Researcher: The target is a chemoreceptor zinc-binding domain-containing protein from Pseudomonadota: MDFDAAIAAHADWKVNFRIALATHSTVDAQRACSDKICVLGHWLHGEARSKLAGDKTYLQCVEAHRDFHEAAGEVAGAINRRDFQRAADMIDVGSKFHDASMRVAVAVRRLKTLAPA

The starting binder is an antibody Fv: VH: QVQLVESGGGVVRPGRSLRLSCAASGFTDNLYNSNWVRQAPGKGLEWVAYINYDGSDKYYRDSVKGRFTISRDDSKNTLYLQMNSLRTEDTAVYYCARGKYGLSKKTGRPEKDIVWGLGTTVTVSS VL: DIVMTQSPLSLSVTPGEPASISCRSSQSIELADGLIFLDWYLQKPGHSPQLLIYLVSRRASGVPDRFSGSGSGTEYTLKISRVEAEDVGVYYCMQFRRDSTTFGQGTKLEIK

In silico complex, binder last:
């Protein structure tokens, strides 16, 4: 599992949302809202589940990752409904999405130190 | 295989009208933004018009405002450019282009996808 | 209206040597949040344009890593670390906003 690539890919959701806001375009809401189809999600629900079952750091990462994709799905929904001002507020500092983005990055960094390659 | 094919070009006198079409095939949805871009003989690329994925935003270069109309018909997977009051300076190859930002299936990172058509030639001459 | 000015307009390069193309905007093209819609396109002889670089520095899918982009504010650069014969054509920078898109005038690259 490449944990640094996973952090970068999740951070890039904000870039994708900002592009859509600037161009009045759509985003892939199905991929935004799913915690199972990204590379990290596949690993968390596959290999990591069997190797790290019950580990507190693992469970916190699963929760943070799910919360991230829930928030991302809500932003994507707003964008695809053309509620661009609301979507802009939903990604700003202090938002659910911003806080979830911070939490998932921290959680993945902790897993990187506990789950050697 | 995704493809864009322009048609409707030709030779016309100044003041006449043409309608360009851009037929799309192989795309899985209509959630893309579209542009017309032209290139006069021996010259560079010049943007003409833009329409977003649901047709609610349309924008034009100043020199064609009021004369050209971009539109889309998603039931036919076709983009249009209605060109009225044509002038000699409108002579060019006209390309359609479709683009969107998405996520790479391999990496999950943002990537820009853009498809260009082959071009259709418009000649406006006396 | 934002004018994009390319330099040089023509470039003749020995295969294997580097090339650099600059693009200057008449005003800053940075959005308030720092996002910059700046693309580089290559139009090979007889072909439609193809995307090389987007968002200043991101390579499009299938573009070799010898192509790189950089810049900020009003100054942007495309670099080719080692020019190959297949790189012949006209290079365009392009800025866009929702209501406005402008191309540079093009830089013709030839093999010496």
């Amino acid at each position: 599992m490449d944990f640094d690539a996973a952090i970068a890919a999740h951070a890039d959701w904000k870039v994708n949302f900002r592009i859509a806001l600037a161009t009045h375009s759509t985003v892939d809401a199905q991929r935004a809202c799913s915690d199972k189809i990204c590379v990290l999600g596949h690993w968390l629900h596959g290999e990591a589940r069997s190797k790290l079952a019950g580990d507190k750091t693992y469970l916190q990462c699963v929760e943070a990752h799910r919360d991230f994709h829930e928030a991302a799905g809500e932003v994507a929904g707003a964008i695809n409904r053309r509620d661009f001002q609301r979507a802009a507020d939903m990604i700003d500092v202090g938002s659910k999405f911003h806080d979830a983005s911070m939490r998932v990055a921290v959680a993945v960094r902790r897993l990187k130190t506990l789950a050697p390659a | 295989q995704v493809q864009l094919v322009e048609s409707g070009g030709g030779v016309v006198r100044p003041g006449r009208s043409l309608r360009l079409s851009c037929a799309a095939s192989g795309f899985t949805d209509n959630l893309y933004n579209s542009n017309w871009v032209r290139q006069a003989p021996g010259k560079g690329l010049e943007w003409v018009a833009y329409i977003n994925y649901d047709g609610s935003d349309k924008y034009y270069r100043d020199s064609v405002k009021g004369r050209f109309t971009i539109s889309r018909d998603d039931s036919k997977n076709t983009l249009y450019l209605q060109m009225n009051s044509l002038r000699t300076e409108d002579t060019a190859v006209y390309y359609c282009a479709r683009g969107k930002y998405g996520l790479s299936k391999k990496t999950g990172r943002p990537e820009k996808d853009i498809v260009w058509g082959l071009g259709t030639t418009v000649t406006v001459s006396s | 209206d934002i004018v994009m000015t390319q330099s040089p307009l023509s470039l003749s390069v020995t295969p294997g040597e580097p090339a650099s193309i600059s693009c200057r905007s008449s005003q800053s093209i940075e959005l308030a949040d720092g996002l910059i819609f700046l693309d580089w396109y290559l139009q090979k002889p007889g072909h439609s344009p193809q995307l090389l670089i987007y968002l200043v520095s991101r390579r499009a899918s299938g573009v070799p890593d010898r192509f790189s982009g950089s810049g900020s504010g009003t100054e942007y650069t495309l670099k080719i670390s080692r020019v190959e014969a297949e790189d012949v054509g006209v290079y365009y920078c392009m800025q866009f906003r929702r209501d406005s898109t402008t191309f540079g005038q093009g830089t013709k690259l030839e093999i010496k």

What is the site like?

Modeller: Both the structures and the binding changes are computed, not measured. Numbering is sequential along each chain; H: and L: mark the heavy and light chains, and target residues have no prefix.

The site is largely helical. CDR-H3 covers Ala8, Ala9, Asp12, Trp13 and Arg31. The light chain meets Asp12, Arg18 and a patch formed by Ile19, Ala22 and Thr23, while CDR-H2 reaches the loop residues His24 to Thr26 and Arg82.

Researcher: What does H:p.Leu103Ala/L:p.Phe37His do?

Modeller: This mutant is predicted to bind much more weakly. In the parent sequence, meaning the best design so far, H:Leu103 rests against Trp13 and Arg31, and L:Phe37 covers Ile19, Ala22 and Thr23. Both replacements reduce hydrophobic surface, a plausible cost, but the mutant has no reliable pose and their effects cannot be separated.

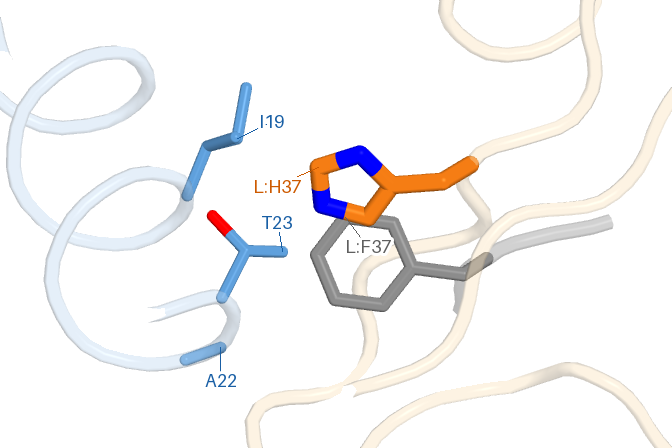
L:p.Phe37His is shown with the old side chain gray, the new one orange, and target residues Ile19, Ala22 and Thr23 blue. In every panel, a dashed line is a polar contact in that particular model; the description keeps to bonds found in a majority of the models.

Researcher: And L:p.Asp33Glu/L:p.Arg98Pro?

Modeller: The pair is predicted to strengthen binding, and this mutant becomes the parent sequence. L:Glu33 keeps the aspartate's salt bridge to Arg18 and adds one to Lys14, probably through its extra methylene. L:Pro98 only grazes Ala22, giving up the arginine's packing and its hydrogen bonds to Ala22 and His24, while H:Tyr53 gains contact with His24. Either replacement could supply the benefit.

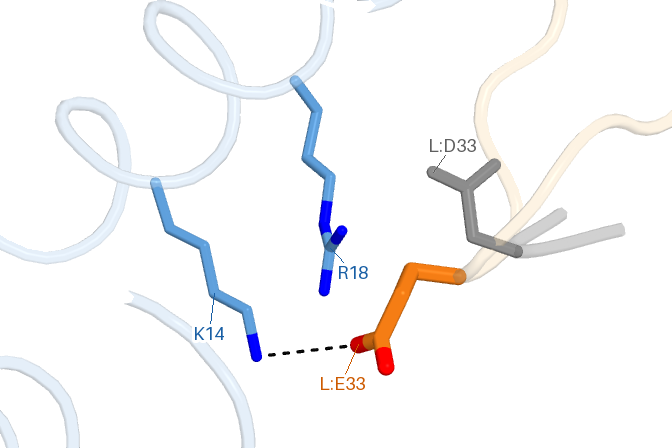
L:p.Asp33Glu is shown with target Lys14 and Arg18.

Researcher: What about H:p.Thr107Lys?

Modeller: It is predicted to be strongly deleterious. This CDR-H3 threonine just brushes Ala9, and lysine finds no lasting partner, so the contacts do not explain the loss.

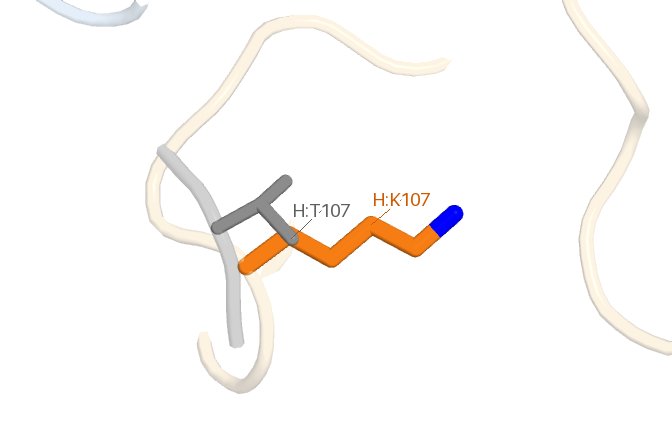
H:p.Thr107Lys is shown with no target residue nearby.

Researcher: How does L:p.Leu55Glu fare?

Modeller: It is predicted to weaken binding greatly. The CDR-L2 leucine lies at the edge of Ile19. A carboxylate may pay to shed water beside that nonpolar side chain, though the mutant cannot be placed with confidence.

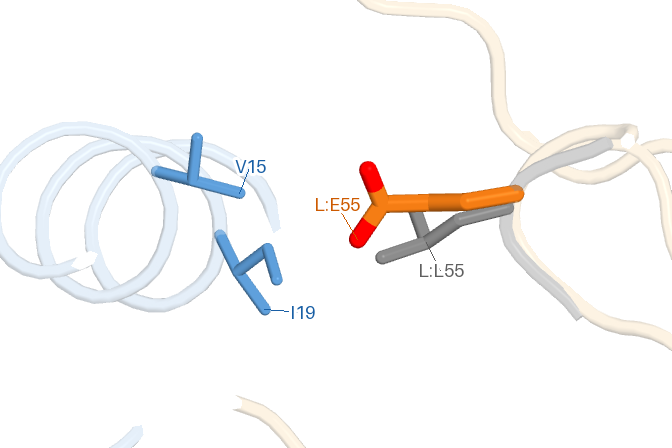
L:p.Leu55Glu is overlaid on the parent's pose, with target Val15 and Ile19.

Researcher: And H:p.Ser104Asp/L:p.Leu35Val?

Modeller: Together they are predicted to be neutral, so the parent sequence stays. H:Asp104 loses the backbone hydrogen bond to Arg31, and the shorter L:Val35 draws back from Arg18 and Ile19. CDR-H2 also loses contacts at Thr23 and His24. New hydrogen bonds, including H:Lys105 to Arg31 and H:Ser56 to Arg82, may compensate.

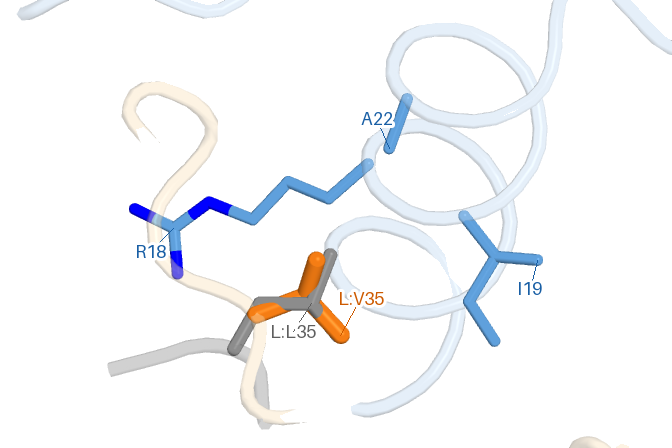
L:p.Leu35Val is shown with target Arg18, Ile19 and Ala22.

Researcher: What happens with L:p.Phe96Leu?

Modeller: The mutant is predicted to bind far more weakly. The CDR-L3 ring lies against Thr23, which leucine hardly reaches, and L:Glu33 loses its packing against Arg18. The larger, flat side chain seems to help seat the light chain.

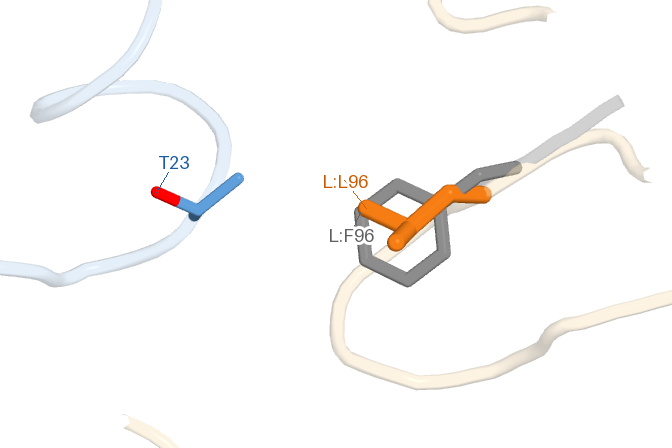
L:p.Phe96Leu is shown with target Thr23.

Researcher: And with H:p.Tyr50Thr/H:p.Ser104Tyr?

Modeller: That is predicted to weaken binding. H:Tyr50 hydrogen-bonds to the Thr23 backbone, presumably beyond threonine's reach, and H:Ser104 has a backbone hydrogen bond to Arg31. Neither new residue holds a contact, and CDR-H3 loosens at Asp12, Val15 and Arg31. Either replacement may be responsible.

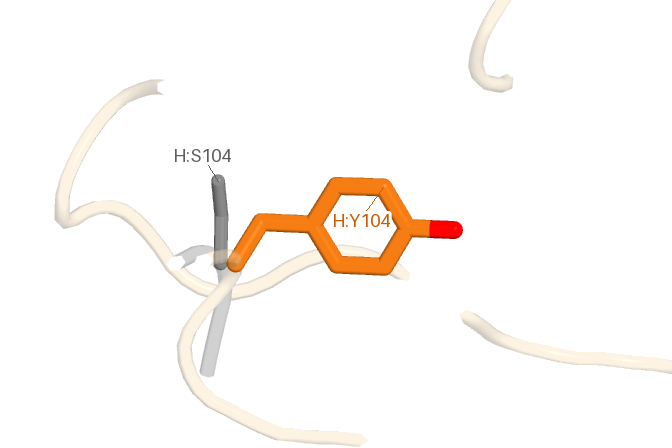
H:p.Ser104Tyr is shown with no target residue nearby.

Researcher: What about H:p.Tyr101Arg/H:p.Lys105Arg?

Modeller: These are predicted to be highly deleterious. In the parent's CDR-H3, H:Tyr101 leans on Ile19 while H:Lys105 merely skims Arg31. Trading a ring for a charge beside Ile19 is a plausible cause, but it is not isolated, and no dependable pose emerges.

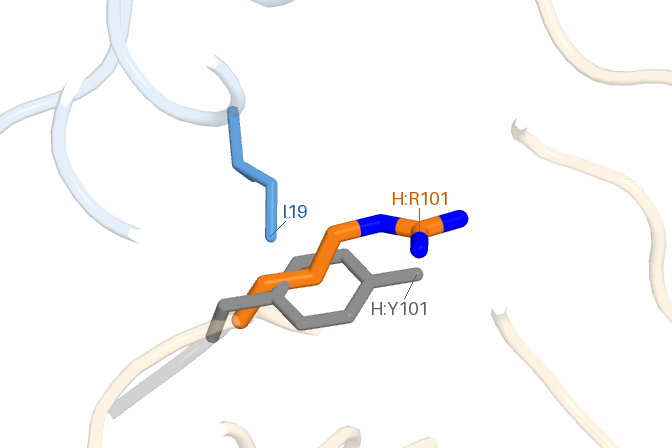
H:p.Tyr101Arg is shown with target Ile19.

Researcher: What does L:p.Pro98Val do?

Modeller: It is predicted to weaken binding sharply. Both residues scarcely meet Ala22, yet the heavy chain loses contacts with His24, Arg31 and Asp12. Proline restricts the backbone, so it may hold CDR-L3 in a useful shape that valine and the original arginine favor less.

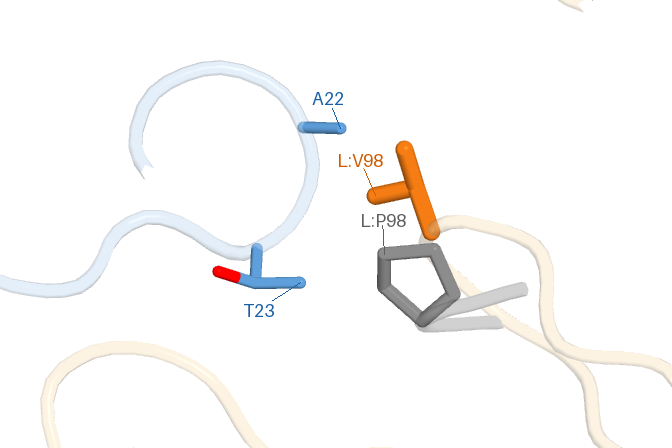
L:p.Pro98Val is shown with target Ala22 and Thr23.

Researcher: And H:p.Asn52Asp/H:p.Thr107Ile?

Modeller: This mutant is predicted to bind much more weakly. In CDR-H2, H:Asp52 trades a hydrogen bond to the His24 backbone for a salt bridge with Arg82. H:Ile107, like threonine, only brushes Ala9, and neighbors lose packing at His24 and Ala9. Losing asparagine's donor group may matter, but so may losing the threonine.

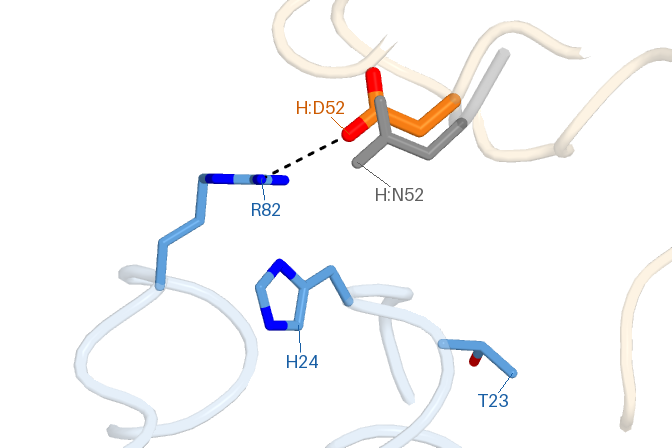
H:p.Asn52Asp is shown with target Thr23, His24 and Arg82.

Researcher: How about H:p.Arg109Ile/L:p.Phe37Val?

Modeller: The combination is predicted to be severely deleterious. H:Arg109 lies along Ala9 and forms a salt bridge with Asp12, while L:Phe37 spans the Ile19 patch. Shorter, beta-branched residues may fill these places poorly, though there is no trustworthy pose to show it.

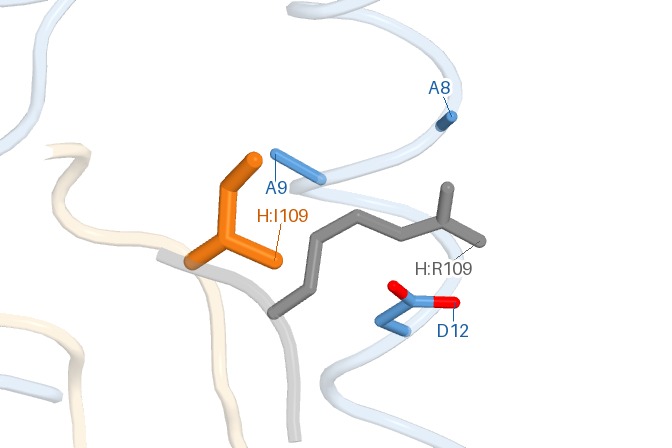
H:p.Arg109Ile is shown with target Ala8, Ala9 and Asp12.

Researcher: And H:p.Pro110Val?

Modeller: The mutant is predicted to bind far more tightly and becomes the parent sequence. Valine keeps proline's packing against Asp12 and Val15, adds Asn16, and makes a backbone hydrogen bond to Asp12. H:Leu103 also gains contact with Asp12. Proline lacks a backbone NH, so supplying one on a compact nonpolar residue probably helps.

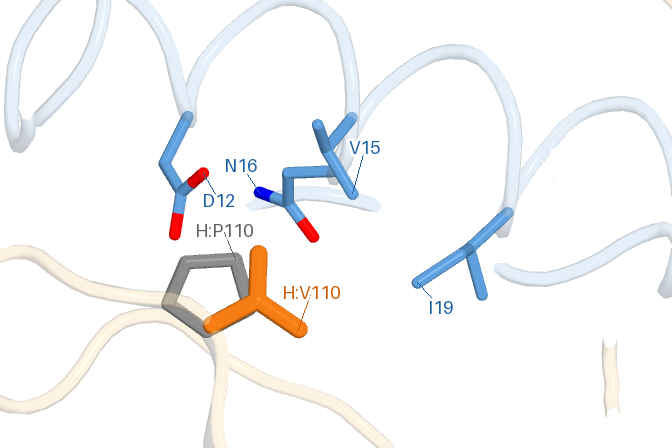
H:p.Pro110Val is shown with target Asp12, Val15, Asn16 and Ile19.

Researcher: What about H:p.Leu31Asn/L:p.Phe37Leu?

Modeller: The pair is predicted to be neutral and is not kept. In CDR-H1, H:Asn31 turns a glancing contact with Thr26 into a hydrogen bond. L:Leu37 holds Ile19 but releases Ala22 and Thr23, and L:Glu33 loses both its Lys14 bridge and its unfavorable proximity to Asp92. Gains and losses may cancel.

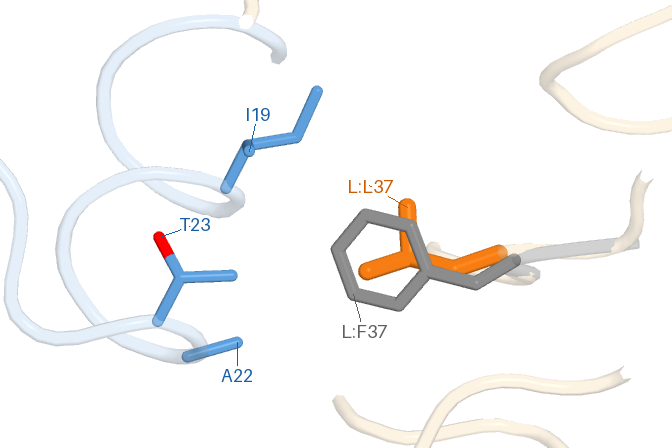
L:p.Phe37Leu is shown with target Ile19, Ala22 and Thr23.

Researcher: And H:p.Lys106Phe?

Modeller: Predicted binding is about unchanged, and the parent sequence stays. Either side chain only grazes Val39, suggesting a peripheral position. A new hydrogen bond from H:Asn33 to Ser25 brings no evident gain.

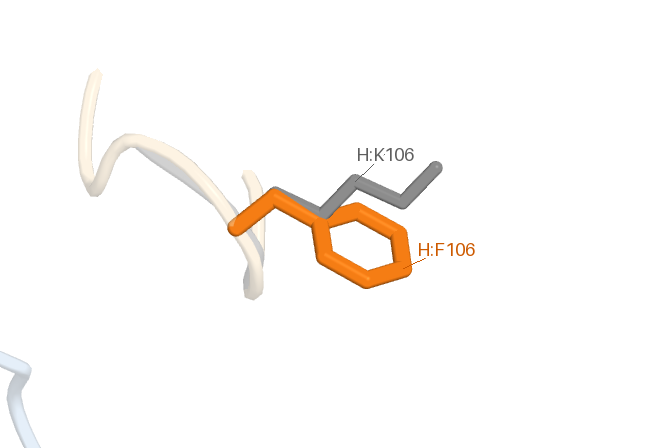
H:p.Lys106Phe is shown without target residues.

Researcher: What does H:p.Arg109Met do?

Modeller: It is predicted to be neutral, so arginine remains. Methionine loses the Asp12 salt bridge but still lies along Ala8, Ala9 and Asp12. A long, flexible chain appears to matter more than charge, which also fits the isoleucine mutant.

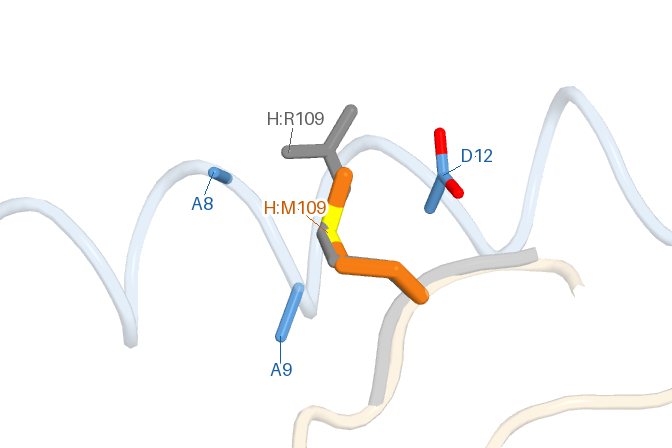
H:p.Arg109Met is shown with target Ala8, Ala9 and Asp12.

Researcher: And H:p.Leu103Ile/H:p.Val110Tyr?

Modeller: These are predicted to weaken binding greatly. H:Ile103 retains its packing but loses the backbone hydrogen bond to Arg31, as does H:Ser104. H:Tyr110 keeps valine's contacts and reaches Ile19, which H:Tyr101 no longer covers. The ring may crowd the loop, or isoleucine's branching may distort it.

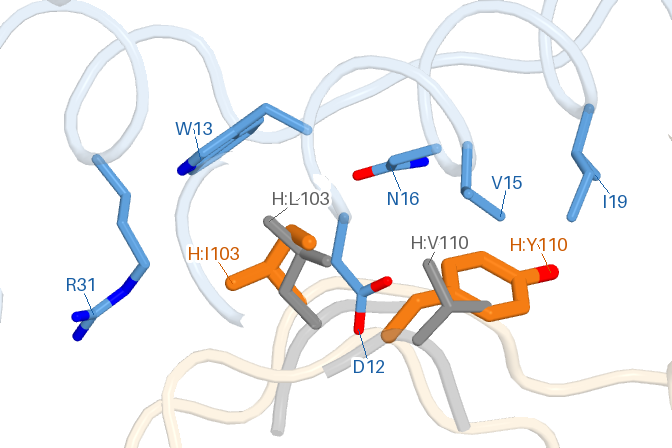
H:p.Leu103Ile/H:p.Val110Tyr is shown with target residues including Asp12, Trp13, Ile19 and Arg31.

Researcher: What about H:p.Asp113Asn?

Modeller: It is predicted to be neutral and is not adopted. Neither residue at this CDR-H3 position steadily engages the target, which may be why the charge matters little.

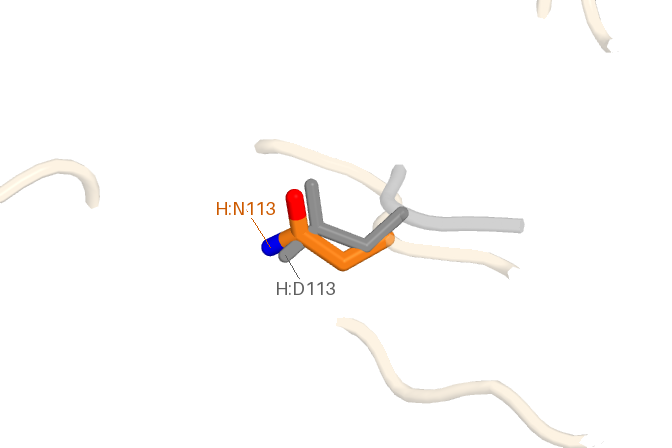
H:p.Asp113Asn is shown with no target residue nearby.

Researcher: Which design is best overall?

Modeller: The one carrying H:p.Pro110Val/L:p.Asp33Glu/L:p.Arg98Pro, which has a confidently modelled interface and is predicted to bind far more tightly than the start: VH: QVQLVESGGGVVRPGRSLRLSCAASGFTDNLYNSNWVRQAPGKGLEWVAYINYDGSDKYYRDSVKGRFTISRDDSKNTLYLQMNSLRTEDTAVYYCARGKYGLSKKTGRVEKDIVWGLGTTVTVSS VL: DIVMTQSPLSLSVTPGEPASISCRSSQSIELAEGLIFLDWYLQKPGHSPQLLIYLVSRRASGVPDRFSGSGSGTEYTLKISRVEAEDVGVYYCMQFRPDSTTFGQGTKLEIK

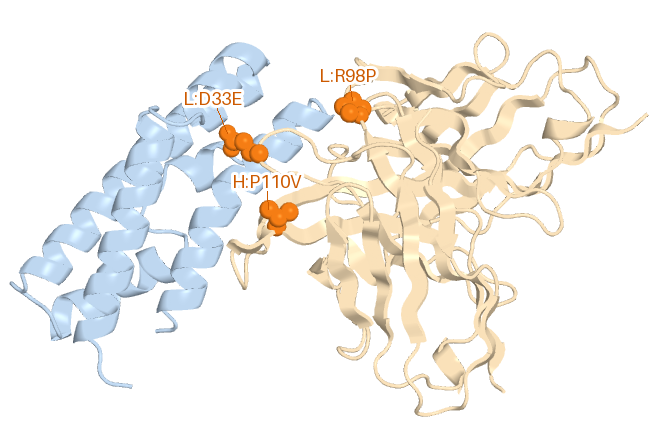
The final complex is shown with the target pale blue, the binder pale orange, and side chains that differ from the start as orange spheres.

Researcher: What does this target want from a binder?

Modeller: The predictions favor close nonpolar packing along the helix. That means a compact residue with a backbone NH, as in H:Val110, a long chain such as arginine or methionine at H:109, and H:Leu103 against Trp13. Around Ile19 and Thr23 they favor H:Tyr101, L:Phe37, L:Leu55 and L:Phe96, though only the last two are tested alone, and leucine at L:37 is tolerated in one pair.

At the edges, they favor L:Glu33 reaching Lys14 and Arg18, together with L:Pro98, and the best design keeps CDR-H2's polar contacts with His24 and Arg82. They argue against charge beside Ile19, shrinking L:Phe96, lysine in place of H:Thr107 and, less certainly, a bulky ring at H:110.